# Nanobody swaps against a DUF1902 protein

The target is a DUF1902 domain-containing protein from the Burkholderia cepacia complex.

Target sequence: MGHDRASLVKVTIKREDGMLFAKSADLEGLFVCAATNEQLSKRLMQAIAKLASFTSGVEVRVDPVLEGGATASDRPIDKFIVHYAAA

Starting nanobody, numbered sequentially along the chain: QVQLVETGGGLVQPGGSLRLSCAASGFTFSKSLMGWARQVPGKGLEWVSYIDEDDDPWYQDSVKGRFTISRDNAKSTVYLQMNSLKPEDTAVYYCATMQLDPSTKEPKLSWGQGTQVTVSS

Here is the predicted structure of the unmutated complex.
């Protein structure tokens, strides 16, 4: 069996009527909404972990990609690293 | 067709309570995020609370501890219990749900007509 794997999940985020909507071409079926950037990041990490774990059959850990010292409150996080546990 | 009908608004004194109800039809209620937004004069639309299909709620900071969202899947109804009401809670409250448009695959918010809540002495 190989080494621990990681993959990048990029999300597309749009705002409509005060709500943020996120989906991803990298992870089929991912669809999340939230009212704030912080809530969106939290719900995205939970949903990515759930969906990636279900699809792969192993536990996963999800970390946000934080660029340029920005915080989730300033802008929505749109990139996540998924770490898959070894089988 | 999605339909959302709010009831339970009215006039109440500061410190009072109201319970809003939103009867839903035209979609699979038990698999949908349900929420409440309000239109406060001079401030635009703001989200107050929502609850997902796993009964996991979110509240904006100004209502935490005072408002409780809940859902009853058997009645396709979402509720907002509003306690310790303040004049700044005065607004039109709208029920909302999020759907993916089956033909375009784009997100779509569906809204009720709103119910007025007025908190005044």
């Amino acid at each position: 069996m190989g080494h621990d794997r990681a993959s990048l999940v990029k999300v597309t985020i749009k705002r409509e009527d005060g709500m943020l909507f996120a989906k991803s071409a990298d992870l089929e079926g991912l669809f999340v909404c939230a009212a704030t950037n912080e809530q969106l990041s939290k719900r995205l990490m939970q949903a990515i972990a759930k969906l990636a774990s279900f699809t792969s059959g192993v536990e996963v850990r999800v970390d946000p990609v934080l660029e340029g010292g920005a915080t989730a409150s300033d802008r929505p996080i749109d990139k996540f690293i998924v770490h898959y546990a070894a089988a | 067709q999605v339909q959302l009908v709010e009831t339970g608004g009215g006039l109440v004194q500061p410190g009072g309570s109201l319970r809003l109800s939103c009867a839903a039809s035209g979609f699979t209620f038990s698999k949908s995020l349900m929420g409440w937004a309000r239109q406060v004069p001079g401030k635009g639309l703001e989200w107050v609370s929502y609850i997902d299909e796993d009964d996991d709620p979110w509240y904006q900071d100004s209502v935490k501890g005072r408002f409780t969202i809940s859902r009853d899947n058997a009645k396709s109804t979402v509720y907002l219990q509003m306690n310790s009401l303040k004049p700044e809670d005065t607004a039109v409250y709208y029920c909302a749900t999020m759907q993916l448009d089956p033909s375009t695959k784009e997100p779509k918010l569906s809204w009720g007509q709103g119910t007025q809540v007025t908190v005044s002495s």

All structures and binding effects here are computed predictions, not experimental measurements.

## CDR3 and CDR2 against the target's strands and helix

The first mutant, K105E in the binder's CDR3, ranks about level with the starting design, which remains the parent. Both lysine and glutamate hydrogen-bond to target K23 through their backbone, which may explain why reversing the charge matters so little.

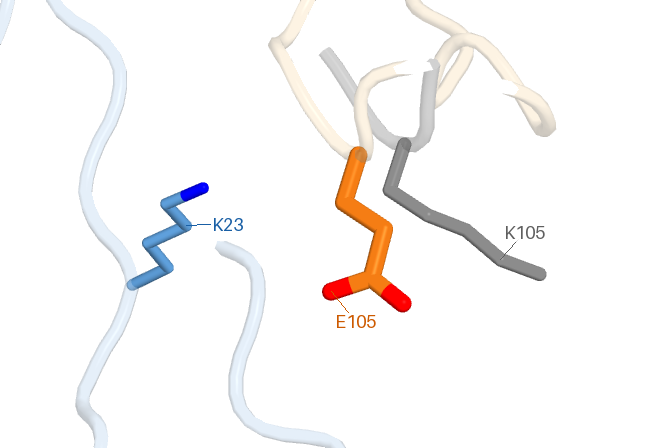
K105E beside target K23, with the old side chain gray, the new one orange and target residues blue. The close-ups each come from a single predicted structure, whose polar contacts are dashed; the text follows the consensus of the predictions, so the two can differ.

Y50F/M98S, spanning CDR2 and CDR3, is strongly disfavored by the calculation. In the parent, Y50 rests against target M19, A34 and A35 and hydrogen-bonds to target Q39 and the A35 backbone, while M98 covers target F21, F31 and C33. The mutant has no reliable pose, and either the missing hydroxyl or the lost hydrophobic bulk could be responsible.

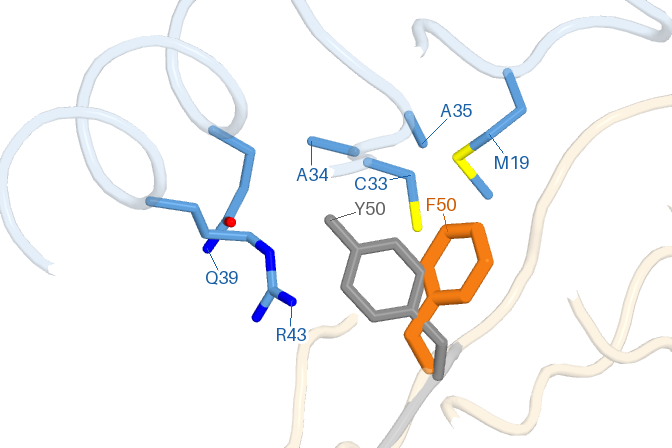
Y50F overlaid on the parent's pose, near target M19, A35 and Q39.

With Y50S alone, predicted affinity falls steeply. The binder's placement becomes uncertain, and serine is probably too short to reproduce tyrosine's packing or reach its hydrogen-bond partners.

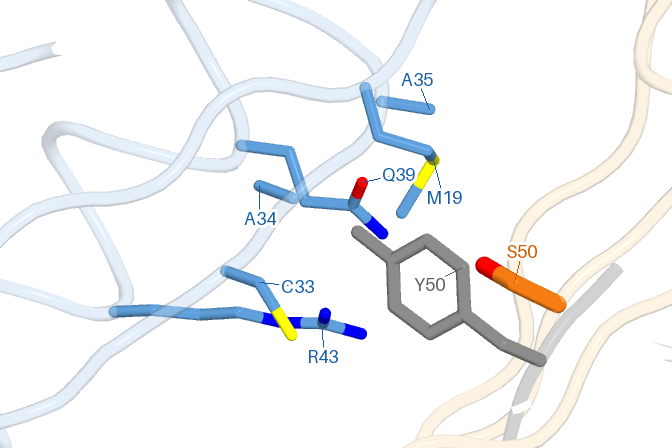
Y50S with target M19, A34, A35 and Q39.

The CDR2 pair Y50F/D52K ranks lower than the parent. Binder D52 forms a salt bridge with R43 on the target helix, so lysine would bring like charges together. The tyrosine hydroxyl also disappears, and with no dependable pose neither explanation can be singled out.

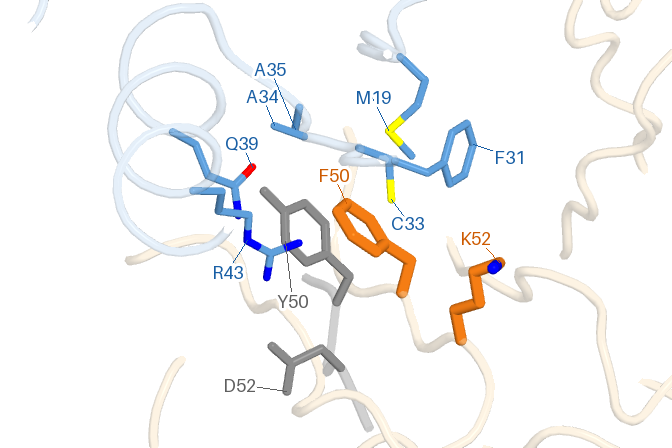
Y50F/D52K near target A35, Q39 and R43.

Y50D/L109F is predicted to impair binding. Aspartate would put a charge on the largely nonpolar patch under binder Y50, while phenylalanine may crowd the spot where CDR3's L109 meets target D17 and F21. Both are inferences, since the mutant cannot be placed reliably.

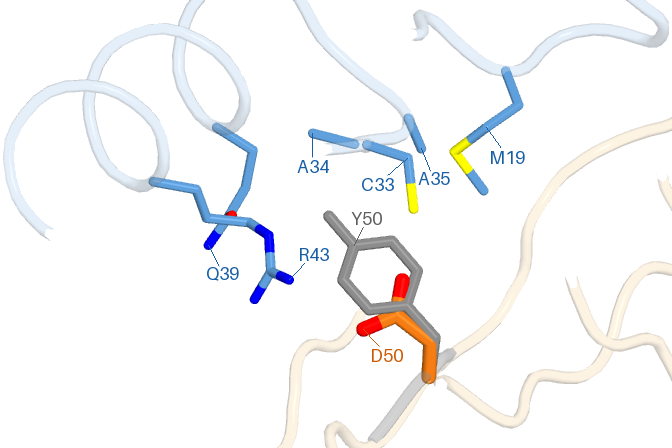
Y50D superimposed on the parent's pose, beside target M19, A34 and A35.

E106R in CDR3 is heavily disfavored by the calculation. The parent's glutamate forms a salt bridge with target K23, and arginine plausibly turns that attraction into repulsion. No convincing bound arrangement emerges.

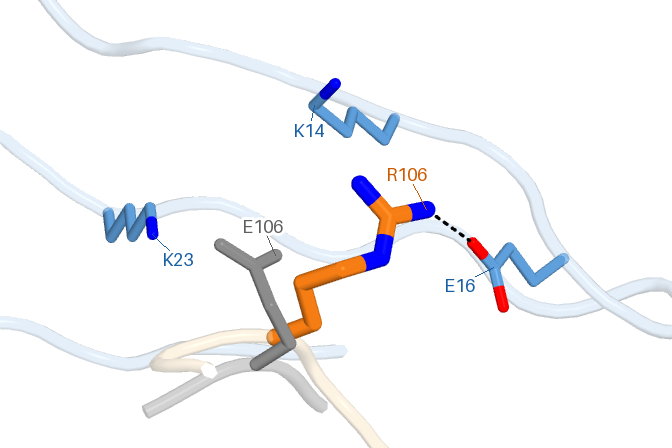
E106R with target K14, E16 and K23.

With D54Y in CDR2, predicted affinity falls. Aspartate pairs with K50 on the target helix, a salt bridge that neutral tyrosine cannot make. That loss is a likely cause, although the mutant's pose is unresolved.

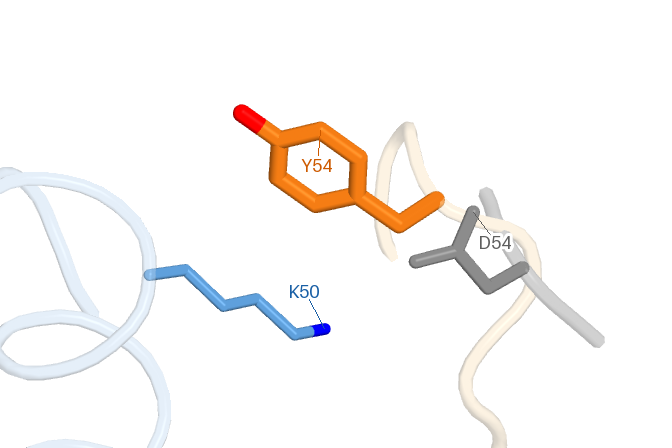
D54Y beside target K50.

Y50R/L109T ranks far below the parent. A flexible cation replaces the ring lying against target M19, and a smaller, more polar residue replaces the leucine against target F21. Either could spoil hydrophobic packing, but the model offers no trustworthy geometry.

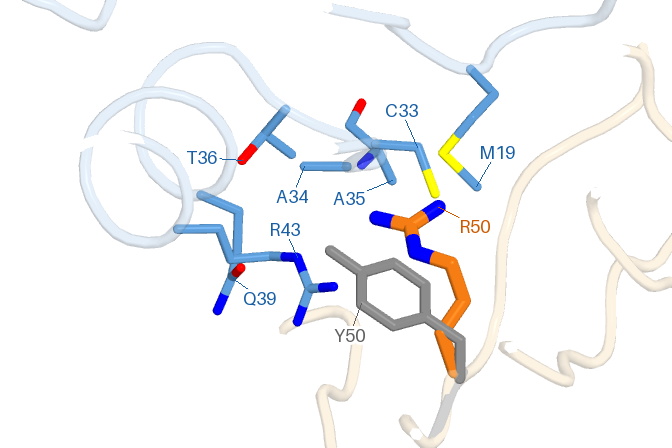
Y50R laid over the parent's pose, with target M19, A35, T36 and R43.

Y50R/E106D is predicted to impair binding severely. Arginine would sit near the positive target R43, and aspartate, though still acidic, may fall short of target K23. The pose is again uncertain.

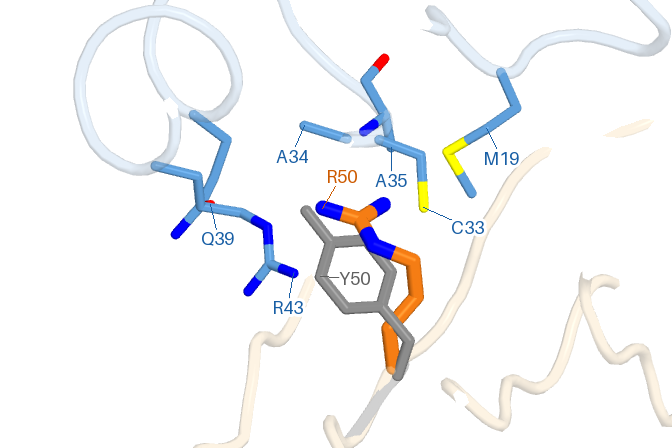
Y50R mapped onto the parent's pose, near target M19, Q39 and R43.

Y50F/D52T ranks much lower than the starting design, which is still the parent. Phenylalanine cannot make tyrosine's side-chain hydrogen bonds, and threonine has no charge to pair with target R43. The binder finds no clear placement, and either loss may contribute.

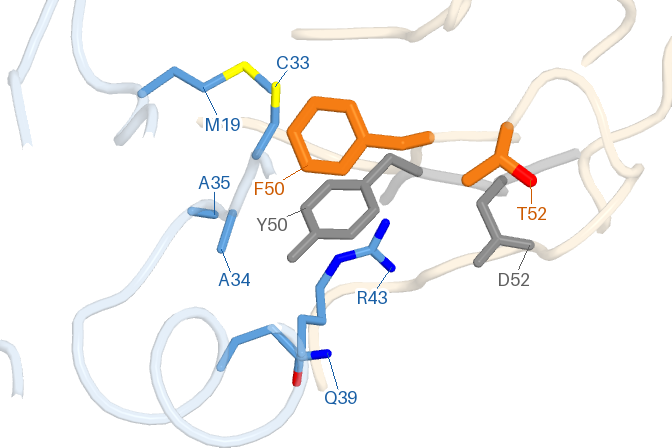
Y50F/D52T beside target A35, Q39 and R43.

## CDR1 and its neighboring loops, around target F31 and R43

With L33H in CDR1, predicted affinity rises sharply, and this mutant becomes the parent. Leucine touches only target C33, whereas histidine lies against both target C33 and F31. Its flat, polar ring may suit a surface that offers an aromatic neighbor as well as backbone groups. Other contacts shift too: binder D56 gains a salt bridge and a backbone hydrogen bond to target R43, Y50 reaches target C33, and M98 loses contact with target F31. Part of the benefit may therefore arise beyond the swapped residue.

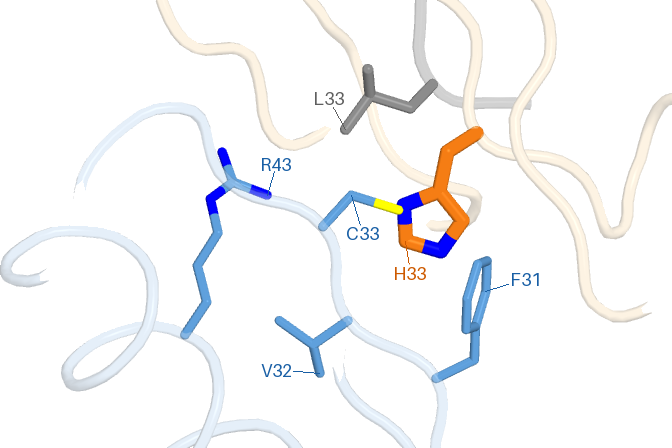
L33H with target F31, V32, C33 and R43.

On the L33H parent, D54G/D56P is disfavored by the calculation. Glycine gives up the salt bridge to target K50, and proline loses the one to target R43 while keeping the backbone hydrogen bond. Binder D55 now pairs with that arginine, but P57 loses its backbone bond to it and Y50 leaves target C33. The substitute salt bridge apparently does not make up for these losses.

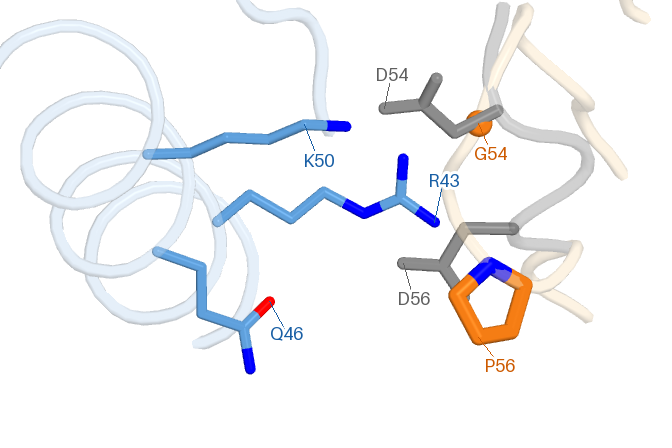
D54G/D56P near target R43, Q46 and K50.

M98V/Q99T in CDR3 is predicted to impair binding greatly. The parent's M98 nestles against target M19, F21 and C33, while Q99 only grazes target F31. Short, branched valine may fail to fill methionine's space, though the paired swaps and doubtful pose leave this unproven.

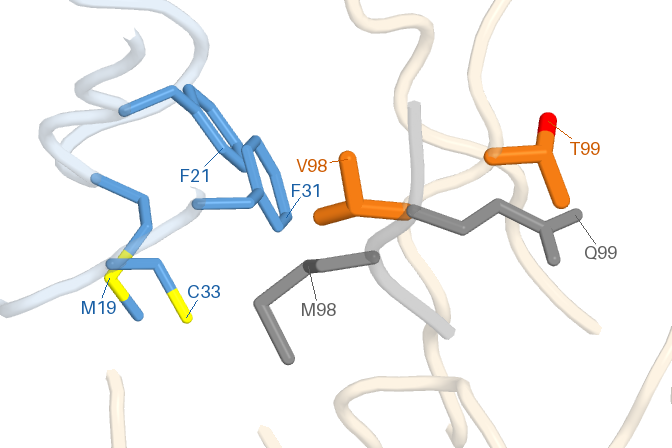
M98V/Q99T with target M19, F21, F31 and C33.

For D54T/L109R, predicted affinity falls a long way. Threonine cannot keep the salt bridge to target K50, and arginine replaces a leucine fitted against target E16, D17 and F21. The nearby acids might welcome a cation, but its length and polarity may disturb the packing. No settled pose is available to check this.

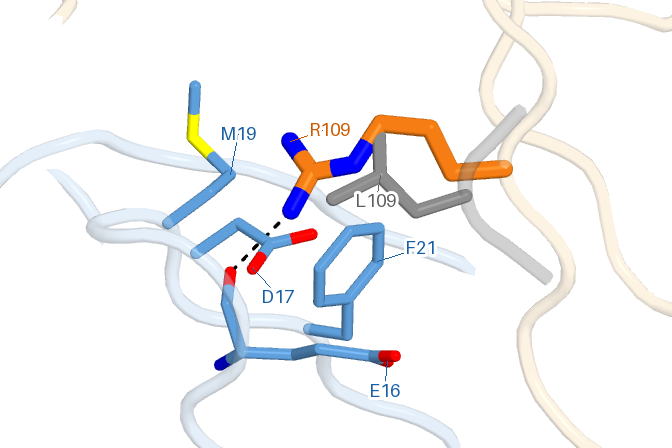
L109R beside target E16, D17, M19 and F21.

E53V/Q99R ranks higher and becomes the parent, with L33H retained. Neither glutamate nor valine at CDR2 position 53 makes a lasting target contact, and arginine at 99, like glutamine, merely brushes target F31. Their own contacts therefore do not explain the gain. Elsewhere, binder H33 acquires a hydrogen bond to the backbone of target F31, and Y50 loses contact with target C33. The pair may act indirectly, through loop shape or overall charge.

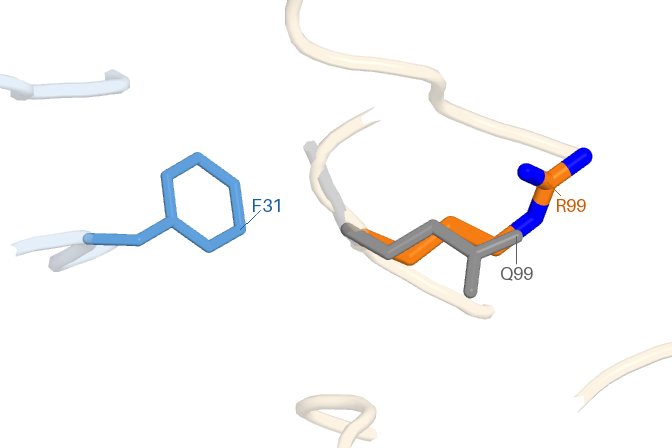
Q99R near target F31.

H33W/E106M is strongly disfavored by the calculation. Tryptophan may be too bulky for the site where histidine meets target F31 and C33, and methionine removes the salt bridge to target K23. The bound geometry is uncertain, so the blame cannot be divided.

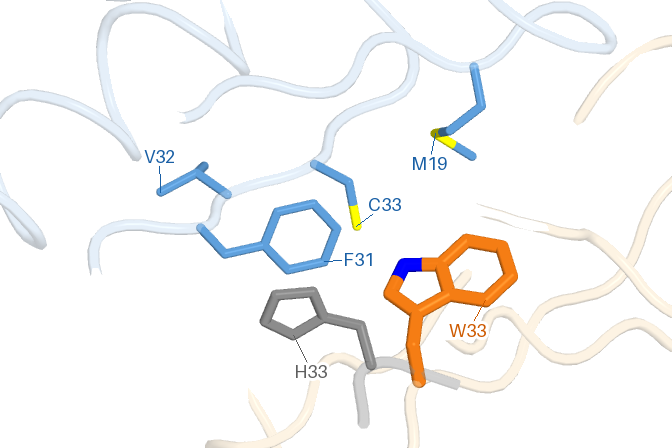
H33W with target M19, F31, V32 and C33.

## CDR3 over target F21 and F31

R99M/P107S ranks far lower than the parent. The contacts give no clear reason: methionine still skims target F31, and serine, like proline, sits against target F21 and F31. Proline's rigidity may hold the loop in shape, or arginine's charge may matter at a distance.

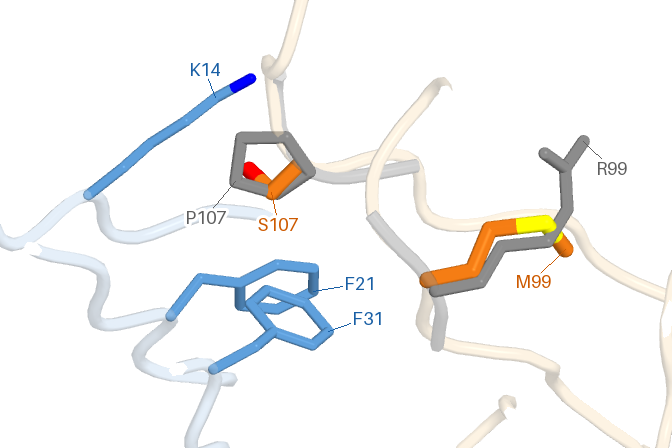
R99M/P107S beside target K14, F21 and F31.

L100M leaves predicted affinity essentially unchanged and is not carried forward. Methionine preserves leucine's contact with target F31 and also reaches target K23. Either hydrophobic side chain seems adequate here, and the extra contact brings no evident advantage.

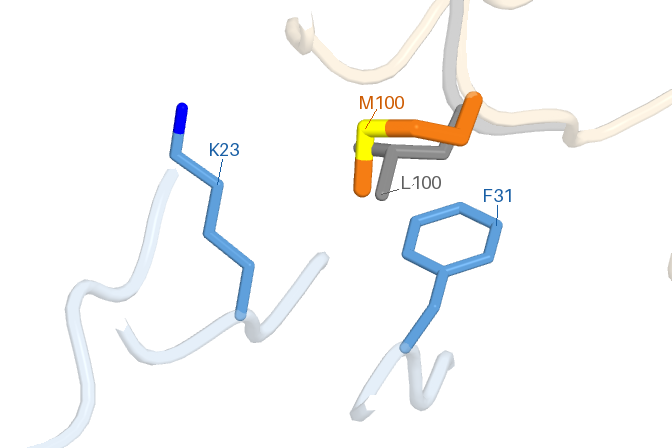
L100M with target K23 and F31.

## The whole interface

The best design is L33H/E53V/Q99R. It ranks far above the starting nanobody, and its interface is predicted with moderate confidence.

Final nanobody: QVQLVETGGGLVQPGGSLRLSCAASGFTFSKSHMGWARQVPGKGLEWVSYIDVDDDPWYQDSVKGRFTISRDNAKSTVYLQMNSLKPEDTAVYYCATMRLDPSTKEPKLSWGQGTQVTVSS

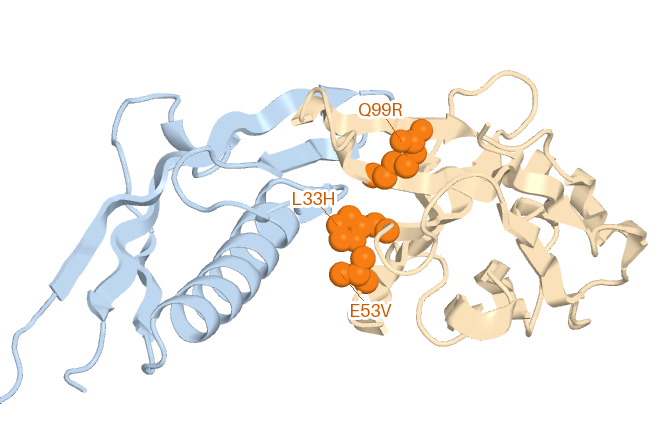
The final complex, with the target pale blue, the binder pale orange and the L33H/E53V/Q99R side chains as orange spheres.

The predictions favor a binder that covers the target's nonpolar patch of M19, F21, F31 and C33. Histidine at binder position 33 gives the clearest gain, combining ring packing with a backbone hydrogen bond in the final design. Tyrosine is preferred at 50, where every mutant carrying a replacement ranks lower, though only serine is tested alone. In CDR3, hydrophobic M98, P107 and L109 appear worth keeping, judging from paired swaps, and position 100 accepts leucine or methionine. Framework W47 and W111 contact the target's D17 loop but are untested.

Around that patch, the predictions favor acidic binder residues facing the target's basic ones: D52 and D56 toward R43, D54 toward K50, and E106 toward K23. Binder position 105, which interacts through its backbone, tolerates either charge, and V53 with R99 is favored as a pair for reasons that remain unclear. The changes to avoid, according to the calculation, are removing or reversing the salt-bridging acids, placing small or charged residues at the hydrophobic packing positions, and possibly crowding position 33 with a larger ring.